The starting design is an antibody Fv that sits against a helical surface of 3-deoxy-D-manno-octulosonic acid transferase. All structures and binding effects described here come from computational prediction, and none is measured.

Target: MTDVVDSDELMRRMQRARSCAAREERTWRERHEELRSSDPEAAREAAVRTVAYETVLRVLDEVLTPGRHAGDG

Starting design: VH: QVQLVQSGAEVKKPGASVKVSCKAFGYIFTDYAIHWVRQAPGQGLEWVGWINHNGSLTNYAQKFQGRVTMTRDTSISTAYMELSRLRSDDTAVYYCARKPYGKDYLDIWGQGTMVTVSS VL: DIQMTQSPSSVSASVGDRVTIACRASESIFTFLNWYQQRPGKAPQLLIYAATSLHSGVPSRFSGSGSGTDFTLTINSLQPEDFATYYCQQNYSWPETFGGGTKLEIK

Predicted starting complex, target first:
Amino acid sequence: MTDVVDSDELMRRMQRARSCAAREERTWRERHEELRSSDPEAAREAAVRTVAYETVLRVLDEVLTPGRHAGDG
Amino acid sequence: QVQLVQSGAEVKKPGASVKVSCKAFGYIFTDYAIHWVRQAPGQGLEWVGWINHNGSLTNYAQKFQGRVTMTRDTSISTAYMELSRLRSDDTAVYYCARKPYGKDYLDIWGQGTMVTVSS
Amino acid sequence: DIQMTQSPSSVSASVGDRVTIACRASESIFTFLNWYQQRPGKAPQLLIYAATSLHSGVPSRFSGSGSGTDFTLTINSLQPEDFATYYCQQNYSWPETFGGGTKLEIK
Repeated sequence: MTDVVDSDELMRRMQRARSCAAREERTWRERHEELRSSDPEAAREAAVRTVAYETVLRVLDEVLTPGRHAGDG
Repeated sequence: QVQLVQSGAEVKKPGASVKVSCKAFGYIFTDYAIHWVRQAPGQGLEWVGWINHNGSLTNYAQKFQGRVTMTRDTSISTAYMELSRLRSDDTAVYYCARKPYGKDYLDIWGQGTMVTVSS
Repeated sequence: DIQMTQSPSSVSASVGDRVTIACRASESIFTFLNWYQQRPGKAPQLLIYAATSLHSGVPSRFSGSGSGTDFTLTINSLQPEDFATYYCQQNYSWPETFGGGTKLEIK
């Protein structure tokens, strides 16, 4: 056994976290688009949150597929 | 196959109006916003405006305010851009492009519609 | 309105060269920056979104970098099909705006 904790369960947890972050990133990106016309300050806040979740996704992708299958071709 | 097919080339006189259509195929039309972008001969890309996924919101570049109207008809999966009071400097290729829900990019573009304004 | 300034306006290069195209926003747009490629007579095609993310099907020799106001598109090892015009576009605030374009020509 190469891991103390079940590696399949760790993978499922990381994939679920990634899915959650992806949904949040999509939500805030759409909010940003919707608010740009009516509330520029709220749109800026939505943009900040969008970037935050982009960063989370980048970190999770590095953890989930380090090196060989990172999708960087 | 996902694609946007635009109406054919138009030749107009100054002062007239033009209405360009953009018909969507192969995807759920109401999940996507439509942007319009034009390109004068030998020139760069210029954003004209946007209509959201269900047609409830539009935004137009300031230079087109009062002259452009963007609409969409979900029953035939078609978006429209109408530009009135045409001038010779409106001569351009007009593109429609879709924006996926939750994304910030234009992934599929129509083939373009040449609009020529001359006397 | 947010002004997008591209440089250079044109560049001549040879197959196999590395080319760098710059795009500067007049105010911070965070990572709300896309790159498009347009071949003569064709509609633009998406290359990079969110400043650094490669669109599906785009060769890995293309890369984007930057955030805030200064952005770069880099093409490593130019191929014949890469001779085209490249545009940056901000989608942070209305109106969305494009850079003036950079024409990449064969030397």

Residues are numbered sequentially along each chain, not by an antibody scheme. The heavy chain faces a charged stretch of the target. Heavy-chain Trp50 in CDR-H2 hydrogen-bonds to target Glu33. In CDR-H3, Lys99 forms a salt bridge with that same glutamate, Asp104 pairs with target Arg29, and Tyr101 lies against target Arg26 and Glu30.

In CDR-L1, light-chain Phe30 covers target Val48 and Val51, Thr31 hydrogen-bonds to target Glu54, and Phe32 rests on target His32, Ala47 and Thr50. In CDR-L3, Asn91 and Tyr92 make backbone hydrogen bonds with target Arg36 and His32, respectively. Light-chain Trp94 lies over target Arg36 and Ser37, while light-chain Glu96 forms a salt bridge with that arginine.

## Design 1

With light-chain p.Phe30Asn, the design scores far below the start, which remains the running best. Phe30 lays a nonpolar ring over target Val48 and Val51, and a small polar amide is probably a poor partner for these valines. The variant cannot be placed reliably on the target, so its own contacts are unknown.

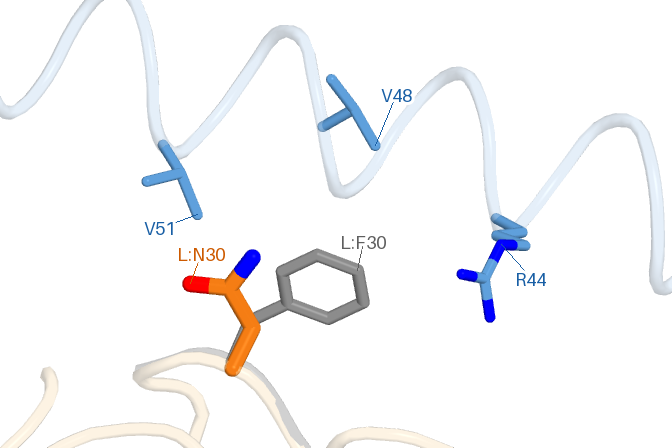
Light-chain p.Phe30Asn overlaid on the earlier pose, with the old side chain in gray, the new one in orange, and target Arg44, Val48 and Val51 in blue. The close-ups each come from a single predicted structure, whose polar contacts are dashed; the description keeps to bonds found in a majority of the models.

## Design 2

Light-chain p.Phe32Lys makes predicted binding far weaker than that of the running best. The original ring fits against target His32, Ala47 and Thr50. No dependable pose emerges for the lysine variant, but exchanging a flat hydrophobic surface for a flexible, charged chain plausibly undoes that fit.

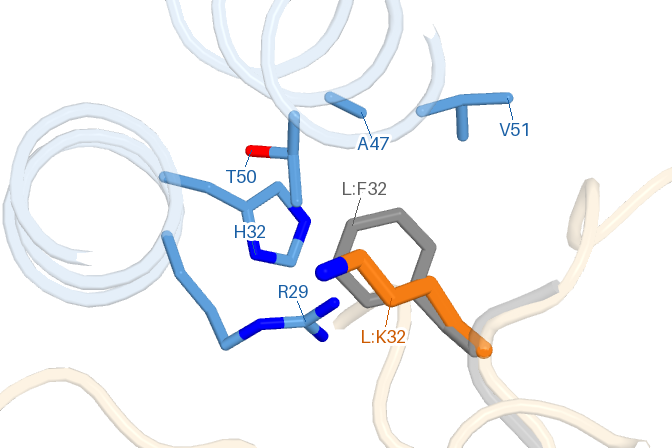
Light-chain p.Phe32Lys overlaid on the earlier pose, near target His32, Ala47 and Thr50.

## Design 3

Heavy-chain p.Gly102Ala/p.Asp104Leu with light-chain p.Tyr92Arg comes out far behind in the prediction. Leucine cannot reproduce the salt bridge from Asp104 to target Arg29, and arginine brings a positive charge to where Tyr92 meets target Ala47. Gly102 only grazes the target, though alanine could restrict the loop. The variant's placement is uncertain, and no single substitution can be blamed.

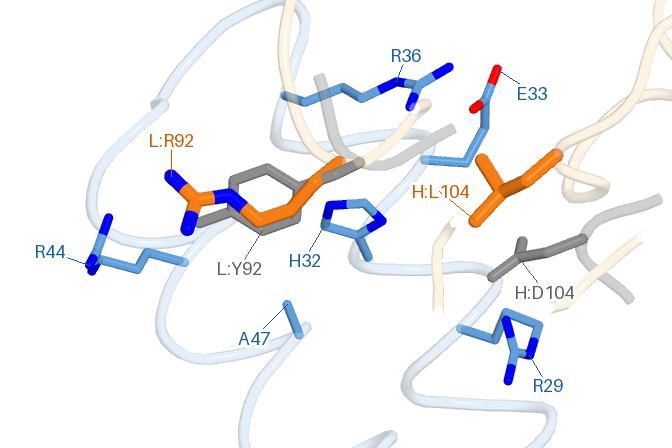
Light-chain p.Tyr92Arg and heavy-chain p.Asp104Leu, with target Arg29, His32, Arg44 and Ala47.

## Design 4

Light-chain p.Phe30Leu scores above the start and becomes the running best. Leucine keeps the contacts with target Val48 and Val51 and also reaches target Ala47. Taken with the asparagine result, this suggests that the position needs a hydrophobic side chain, and that a branched aliphatic one fits these small residues better than a ring.

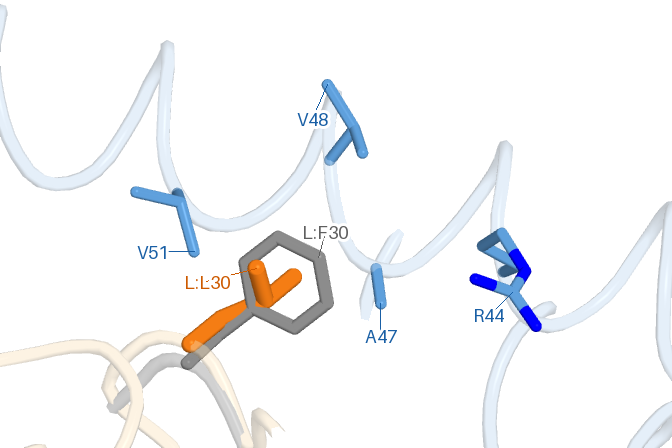
Light-chain p.Phe30Leu beside target Ala47, Val48 and Val51.

## Design 5

Heavy-chain p.Ile28Thr/p.Lys99Ser/p.Asp104Leu is far inferior to the running best by the score. Ile28 has no consistent contact with the target, but Lys99 and Asp104 form salt bridges with target Glu33 and Arg29, which serine and leucine cannot make. Losing these probably outweighs any relief from removing the aspartate's negative charge near target Glu33. There is no trustworthy pose to confirm this, and the substitutions are not separated.

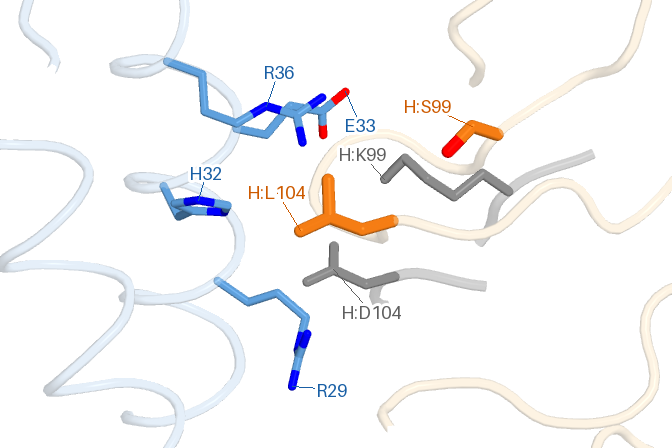
Heavy-chain p.Lys99Ser/p.Asp104Leu, with target Arg29, His32, Glu33 and Arg36.

## Design 6

Heavy-chain p.Pro100Gln with light-chain p.Thr52Ser/p.Trp94Phe comes out ahead in the prediction, and all three substitutions enter the running best. Phe94 still lies on target Arg36 and Ser37 but lacks tryptophan's hydrogen bond to the serine. Gln100 brushes target Arg26, where proline has no steady contact, and Ser52 stays as marginal to target Arg58 as threonine.

Contacts around target Glu33 also shift. Heavy-chain Tyr101 now leans on it and heavy-chain Gly102 gains a backbone hydrogen bond to it, while the hydrogen bond from heavy-chain Trp50 and the salt bridge from heavy-chain Lys99 disappear. Removing proline may let CDR-H3 settle differently, but the gain belongs to the combination.

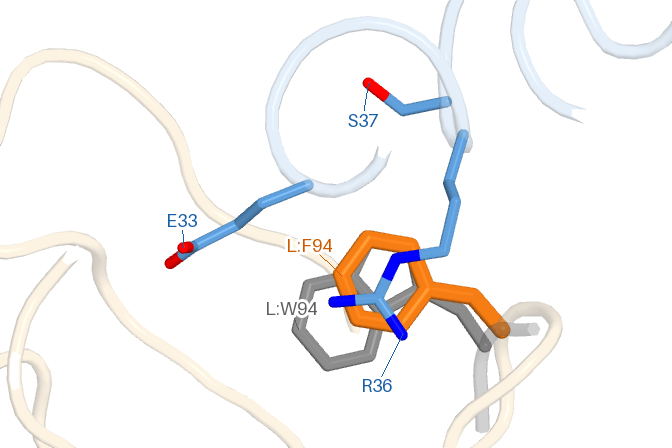
Light-chain p.Trp94Phe beside target Glu33, Arg36 and Ser37.

## Design 7

Predicted binding is far weaker with light-chain p.Glu96Tyr, so the glutamate stays. Tyrosine lies against target Arg36 and hydrogen-bonds to it, but the salt bridge is gone. Elsewhere, heavy-chain Lys99 regains its bridge to target Glu33 and light-chain Phe32 reaches target Val51, while heavy-chain Tyr101 loses a backbone hydrogen bond with target Arg26. The likely lesson is that target Arg36 needs an opposing charge, for which neutral contacts do not compensate.

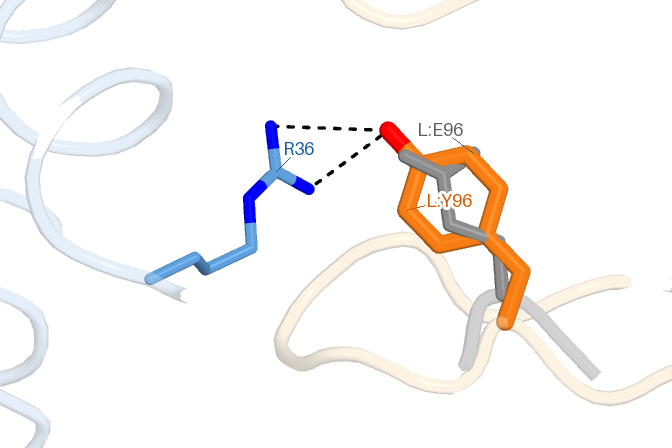
Light-chain p.Glu96Tyr facing target Arg36.

## Design 8

Light-chain p.Phe94Leu is superior by the score and joins the running best. Leucine covers target Arg36 and Ser37 just as phenylalanine does, so an aromatic ring appears unnecessary here. Heavy-chain Gly102 loses its backbone hydrogen bond to target Glu33. These contacts do not explain the improvement.

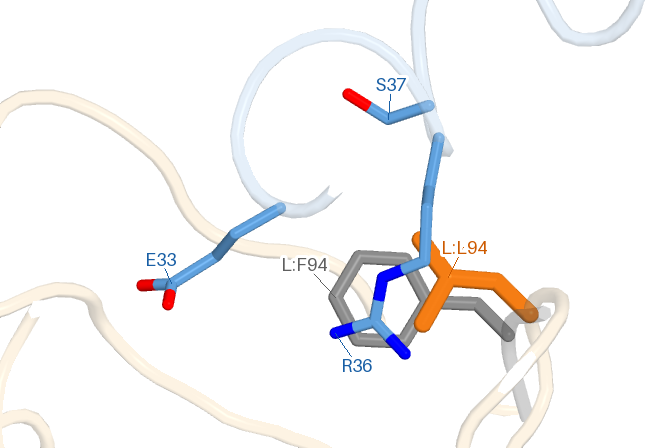
Light-chain p.Phe94Leu with target Glu33, Arg36 and Ser37.

## Design 9

Heavy-chain p.Gln100Lys/p.Asp104Asn with light-chain p.Asn91Tyr scores below the running best. Asn104 still touches target Arg29 but forms no salt bridge, Lys100 has no stable contact, and Tyr91 preserves the backbone hydrogen bond with target Arg36. Heavy-chain Gly102 gains a backbone hydrogen bond with target Arg29 as heavy-chain Tyr101 loses its own with target Arg26. The missing charge pair is a plausible cause, though it is not isolated.

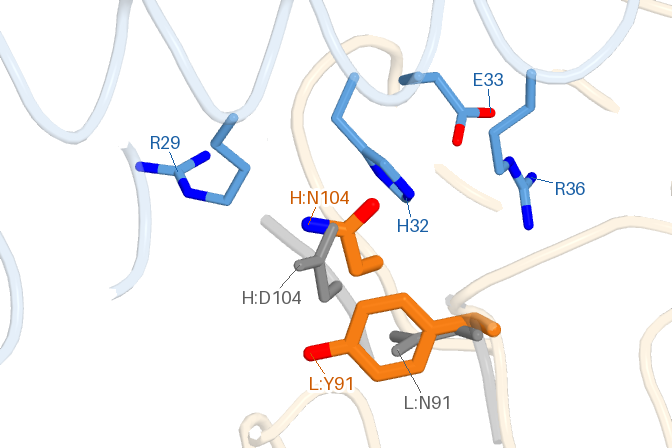
Heavy-chain p.Asp104Asn and light-chain p.Asn91Tyr, with target Arg29, His32, Glu33 and Arg36.

## Design 10

Light-chain p.Phe32Leu falls far behind the running best in the prediction. Leucine meets target Val51 but gives up the ring's contacts with target His32, Ala47 and Thr50. The backbone hydrogen bond between heavy-chain Tyr101 and target Arg26 also goes. Hydrophobicity alone seems insufficient at this position, where the ring's reach and flat shape probably matter.

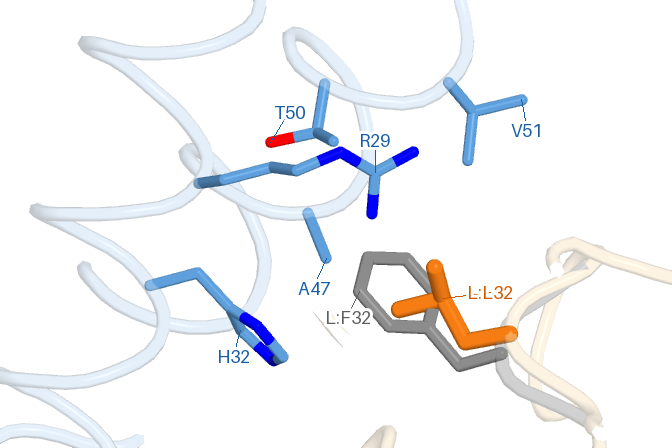
Light-chain p.Phe32Leu among target His32, Ala47, Thr50 and Val51.

## Design 11

The design carrying light-chain p.Phe32Gln scores far below the running best. Its binding geometry is unresolved, so the glutamine's contacts are unknown. Like lysine and leucine, glutamine lacks the aromatic face that phenylalanine presents to target His32, Ala47 and Thr50, which may account for all three results.

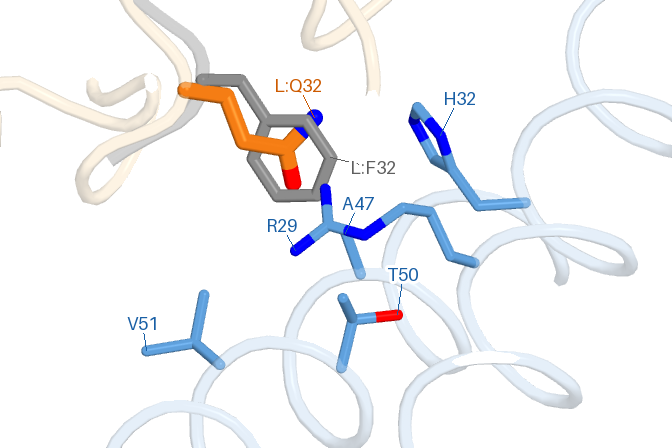
Light-chain p.Phe32Gln superimposed on the earlier pose, with target His32, Ala47 and Thr50.

## Design 12

Heavy-chain p.Tyr101His/p.Gly102His with light-chain p.Ser93Asp comes out about level in the prediction and is not carried forward. His101 stays against target Glu30 but loses tyrosine's contacts with target Arg26, Glu33 and Glu34, and heavy-chain Trp50 no longer rests on target Glu33.

In exchange, positions that hardly met the target now engage it: His102 lies against target Arg26, and Asp93 forms a salt bridge with target Arg44. Light-chain Glu96, however, ends up near the like charge of target Glu33. The gains and losses may roughly cancel.

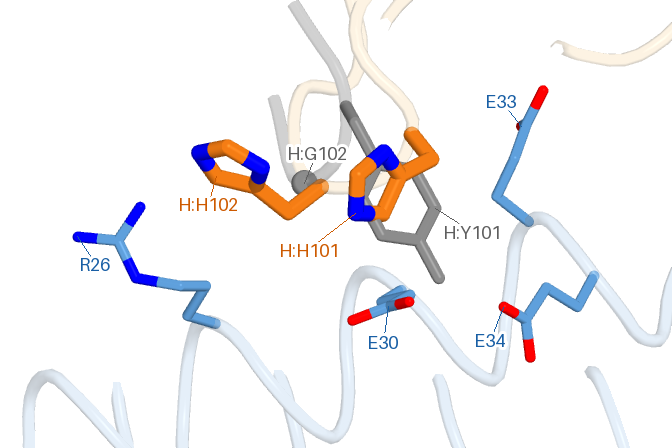
Heavy-chain p.Tyr101His/p.Gly102His with target Arg26, Glu30, Glu33 and Glu34.

## Design 13

Light-chain p.Tyr92Leu leaves predicted binding about the same, and the running best keeps tyrosine. Leucine retains the backbone hydrogen bond with target His32 but drops the packing against target Arg44 and Ala47. That packing therefore seems to contribute little.

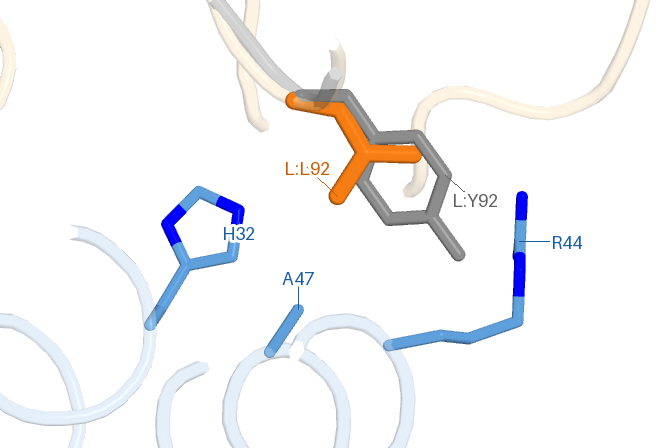
Light-chain p.Tyr92Leu near target His32, Arg44 and Ala47.

## Design 14

Heavy-chain p.Tyr101Ile/p.Asp104Glu with light-chain p.Thr31Gln is inferior to the running best by the score. Ile101 keeps the backbone hydrogen bond with target Arg26 and the contact with target Glu30, but no longer engages target Glu33 or Glu34. Glu104 preserves the salt bridge to target Arg29, although its longer side chain brings negative charge close to target Glu54. Gln31 loses threonine's hydrogen bond to that same glutamate. Any of these changes could contribute.

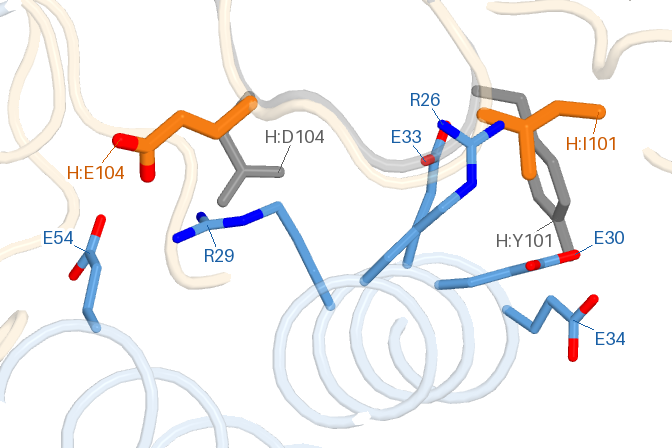
Heavy-chain p.Tyr101Ile/p.Asp104Glu with target Arg26, Arg29, Glu30, Glu34 and Glu54.

## Design 15

Combining heavy-chain p.Tyr101Ile with light-chain p.Phe32Tyr/p.Ser52Asn gives far weaker predicted binding than the running best. No reliable arrangement on the target emerges. Isoleucine cannot supply the hydrogen bond from Tyr101 to target Glu34, and the added hydroxyl of Tyr32 may fit poorly among target His32, Ala47 and Thr50. Ser52 only skims target Arg58. The sensitivity of light-chain Phe32 makes its replacement a suspect, but this design does not isolate it.

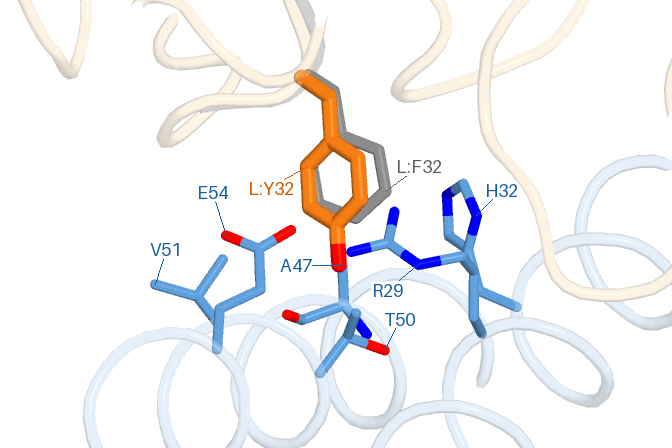
Light-chain p.Phe32Tyr overlaid on the earlier pose, with target His32, Ala47, Thr50 and Glu54.

## Design 16

Heavy-chain p.Asn59His scores about even with the running best and is not retained. Both asparagine and histidine make only glancing contact with target Ser37. This CDR-H2 position is probably too peripheral for the exchange to matter.

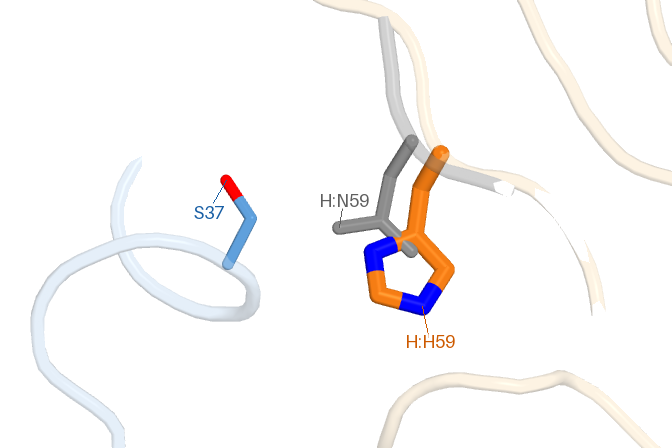
Heavy-chain p.Asn59His near target Ser37.

## Design 17

With light-chain p.Tyr92Phe, predicted binding is essentially unchanged, and the running best stands. Phenylalanine keeps both the backbone hydrogen bond with target His32 and the packing against target Arg44 and Ala47. The tyrosine hydroxyl appears dispensable, in keeping with this position's tolerance of leucine.

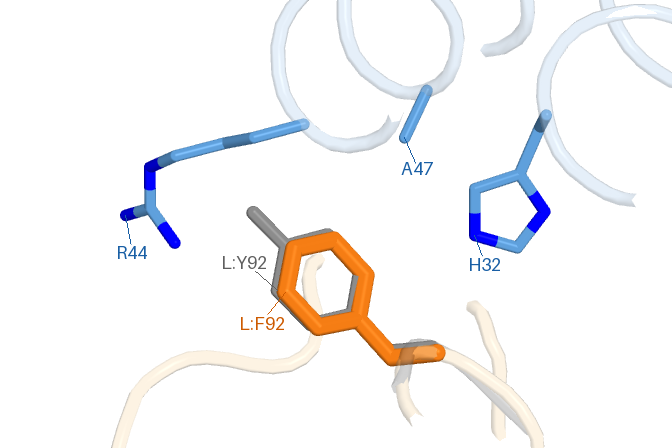
Light-chain p.Tyr92Phe beside target His32, Arg44 and Ala47.

## The best design overall

Design 8 is the best of the series and scores far above the start. It carries heavy-chain p.Pro100Gln and light-chain p.Phe30Leu/p.Thr52Ser/p.Trp94Leu. Its interface is predicted with moderate confidence and includes the salt bridge from heavy-chain Lys99 to target Glu33, which comes and goes among the models.

Final design: VH: QVQLVQSGAEVKKPGASVKVSCKAFGYIFTDYAIHWVRQAPGQGLEWVGWINHNGSLTNYAQKFQGRVTMTRDTSISTAYMELSRLRSDDTAVYYCARKQYGKDYLDIWGQGTMVTVSS VL: DIQMTQSPSSVSASVGDRVTIACRASESILTFLNWYQQRPGKAPQLLIYAASSLHSGVPSRFSGSGSGTDFTLTINSLQPEDFATYYCQQNYSLPETFGGGTKLEIK

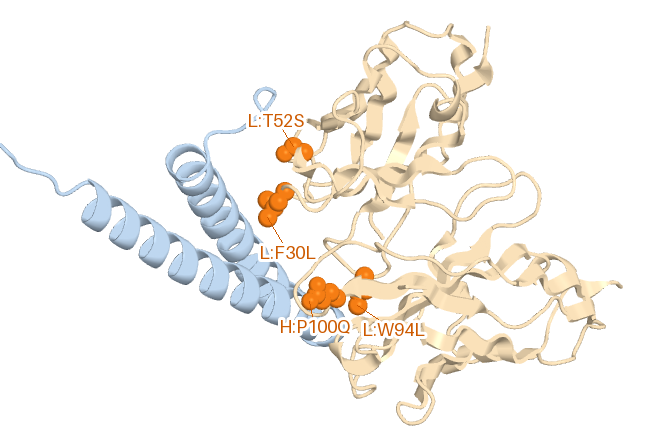
The whole final complex, with the target in pale blue, the binder in pale orange, and side chains that differ from the start as orange spheres.

## What this target wants

On the target's nonpolar patch around Ala47, Val48 and Val51, the predictions favor hydrophobic side chains of particular shapes. Light-chain position 30 does best with leucine and poorly with asparagine. Light-chain position 32 favors phenylalanine, with lysine, leucine and glutamine each costing heavily. Over target Arg36 and Ser37, leucine is preferred to phenylalanine at light-chain position 94.

Along the charged stretch, the predictions favor complementary charges. The clearest case is light-chain Glu96 opposite target Arg36. Heavy-chain Asp104 opposite target Arg29 and heavy-chain Lys99 opposite target Glu33 also look worth keeping, though that evidence comes from combined substitutions. The same caution applies to heavy-chain Tyr101 and light-chain Thr31, which hydrogen-bond to target Glu34 and Glu54.

Light-chain position 92 accepts leucine or phenylalanine with its backbone hydrogen bond intact, and heavy-chain position 59 accepts histidine. The changes the predictions most disfavor are placing polar side chains on the nonpolar patch, removing the light-chain Phe32 ring, and neutralizing the acidic partners of the target's arginines.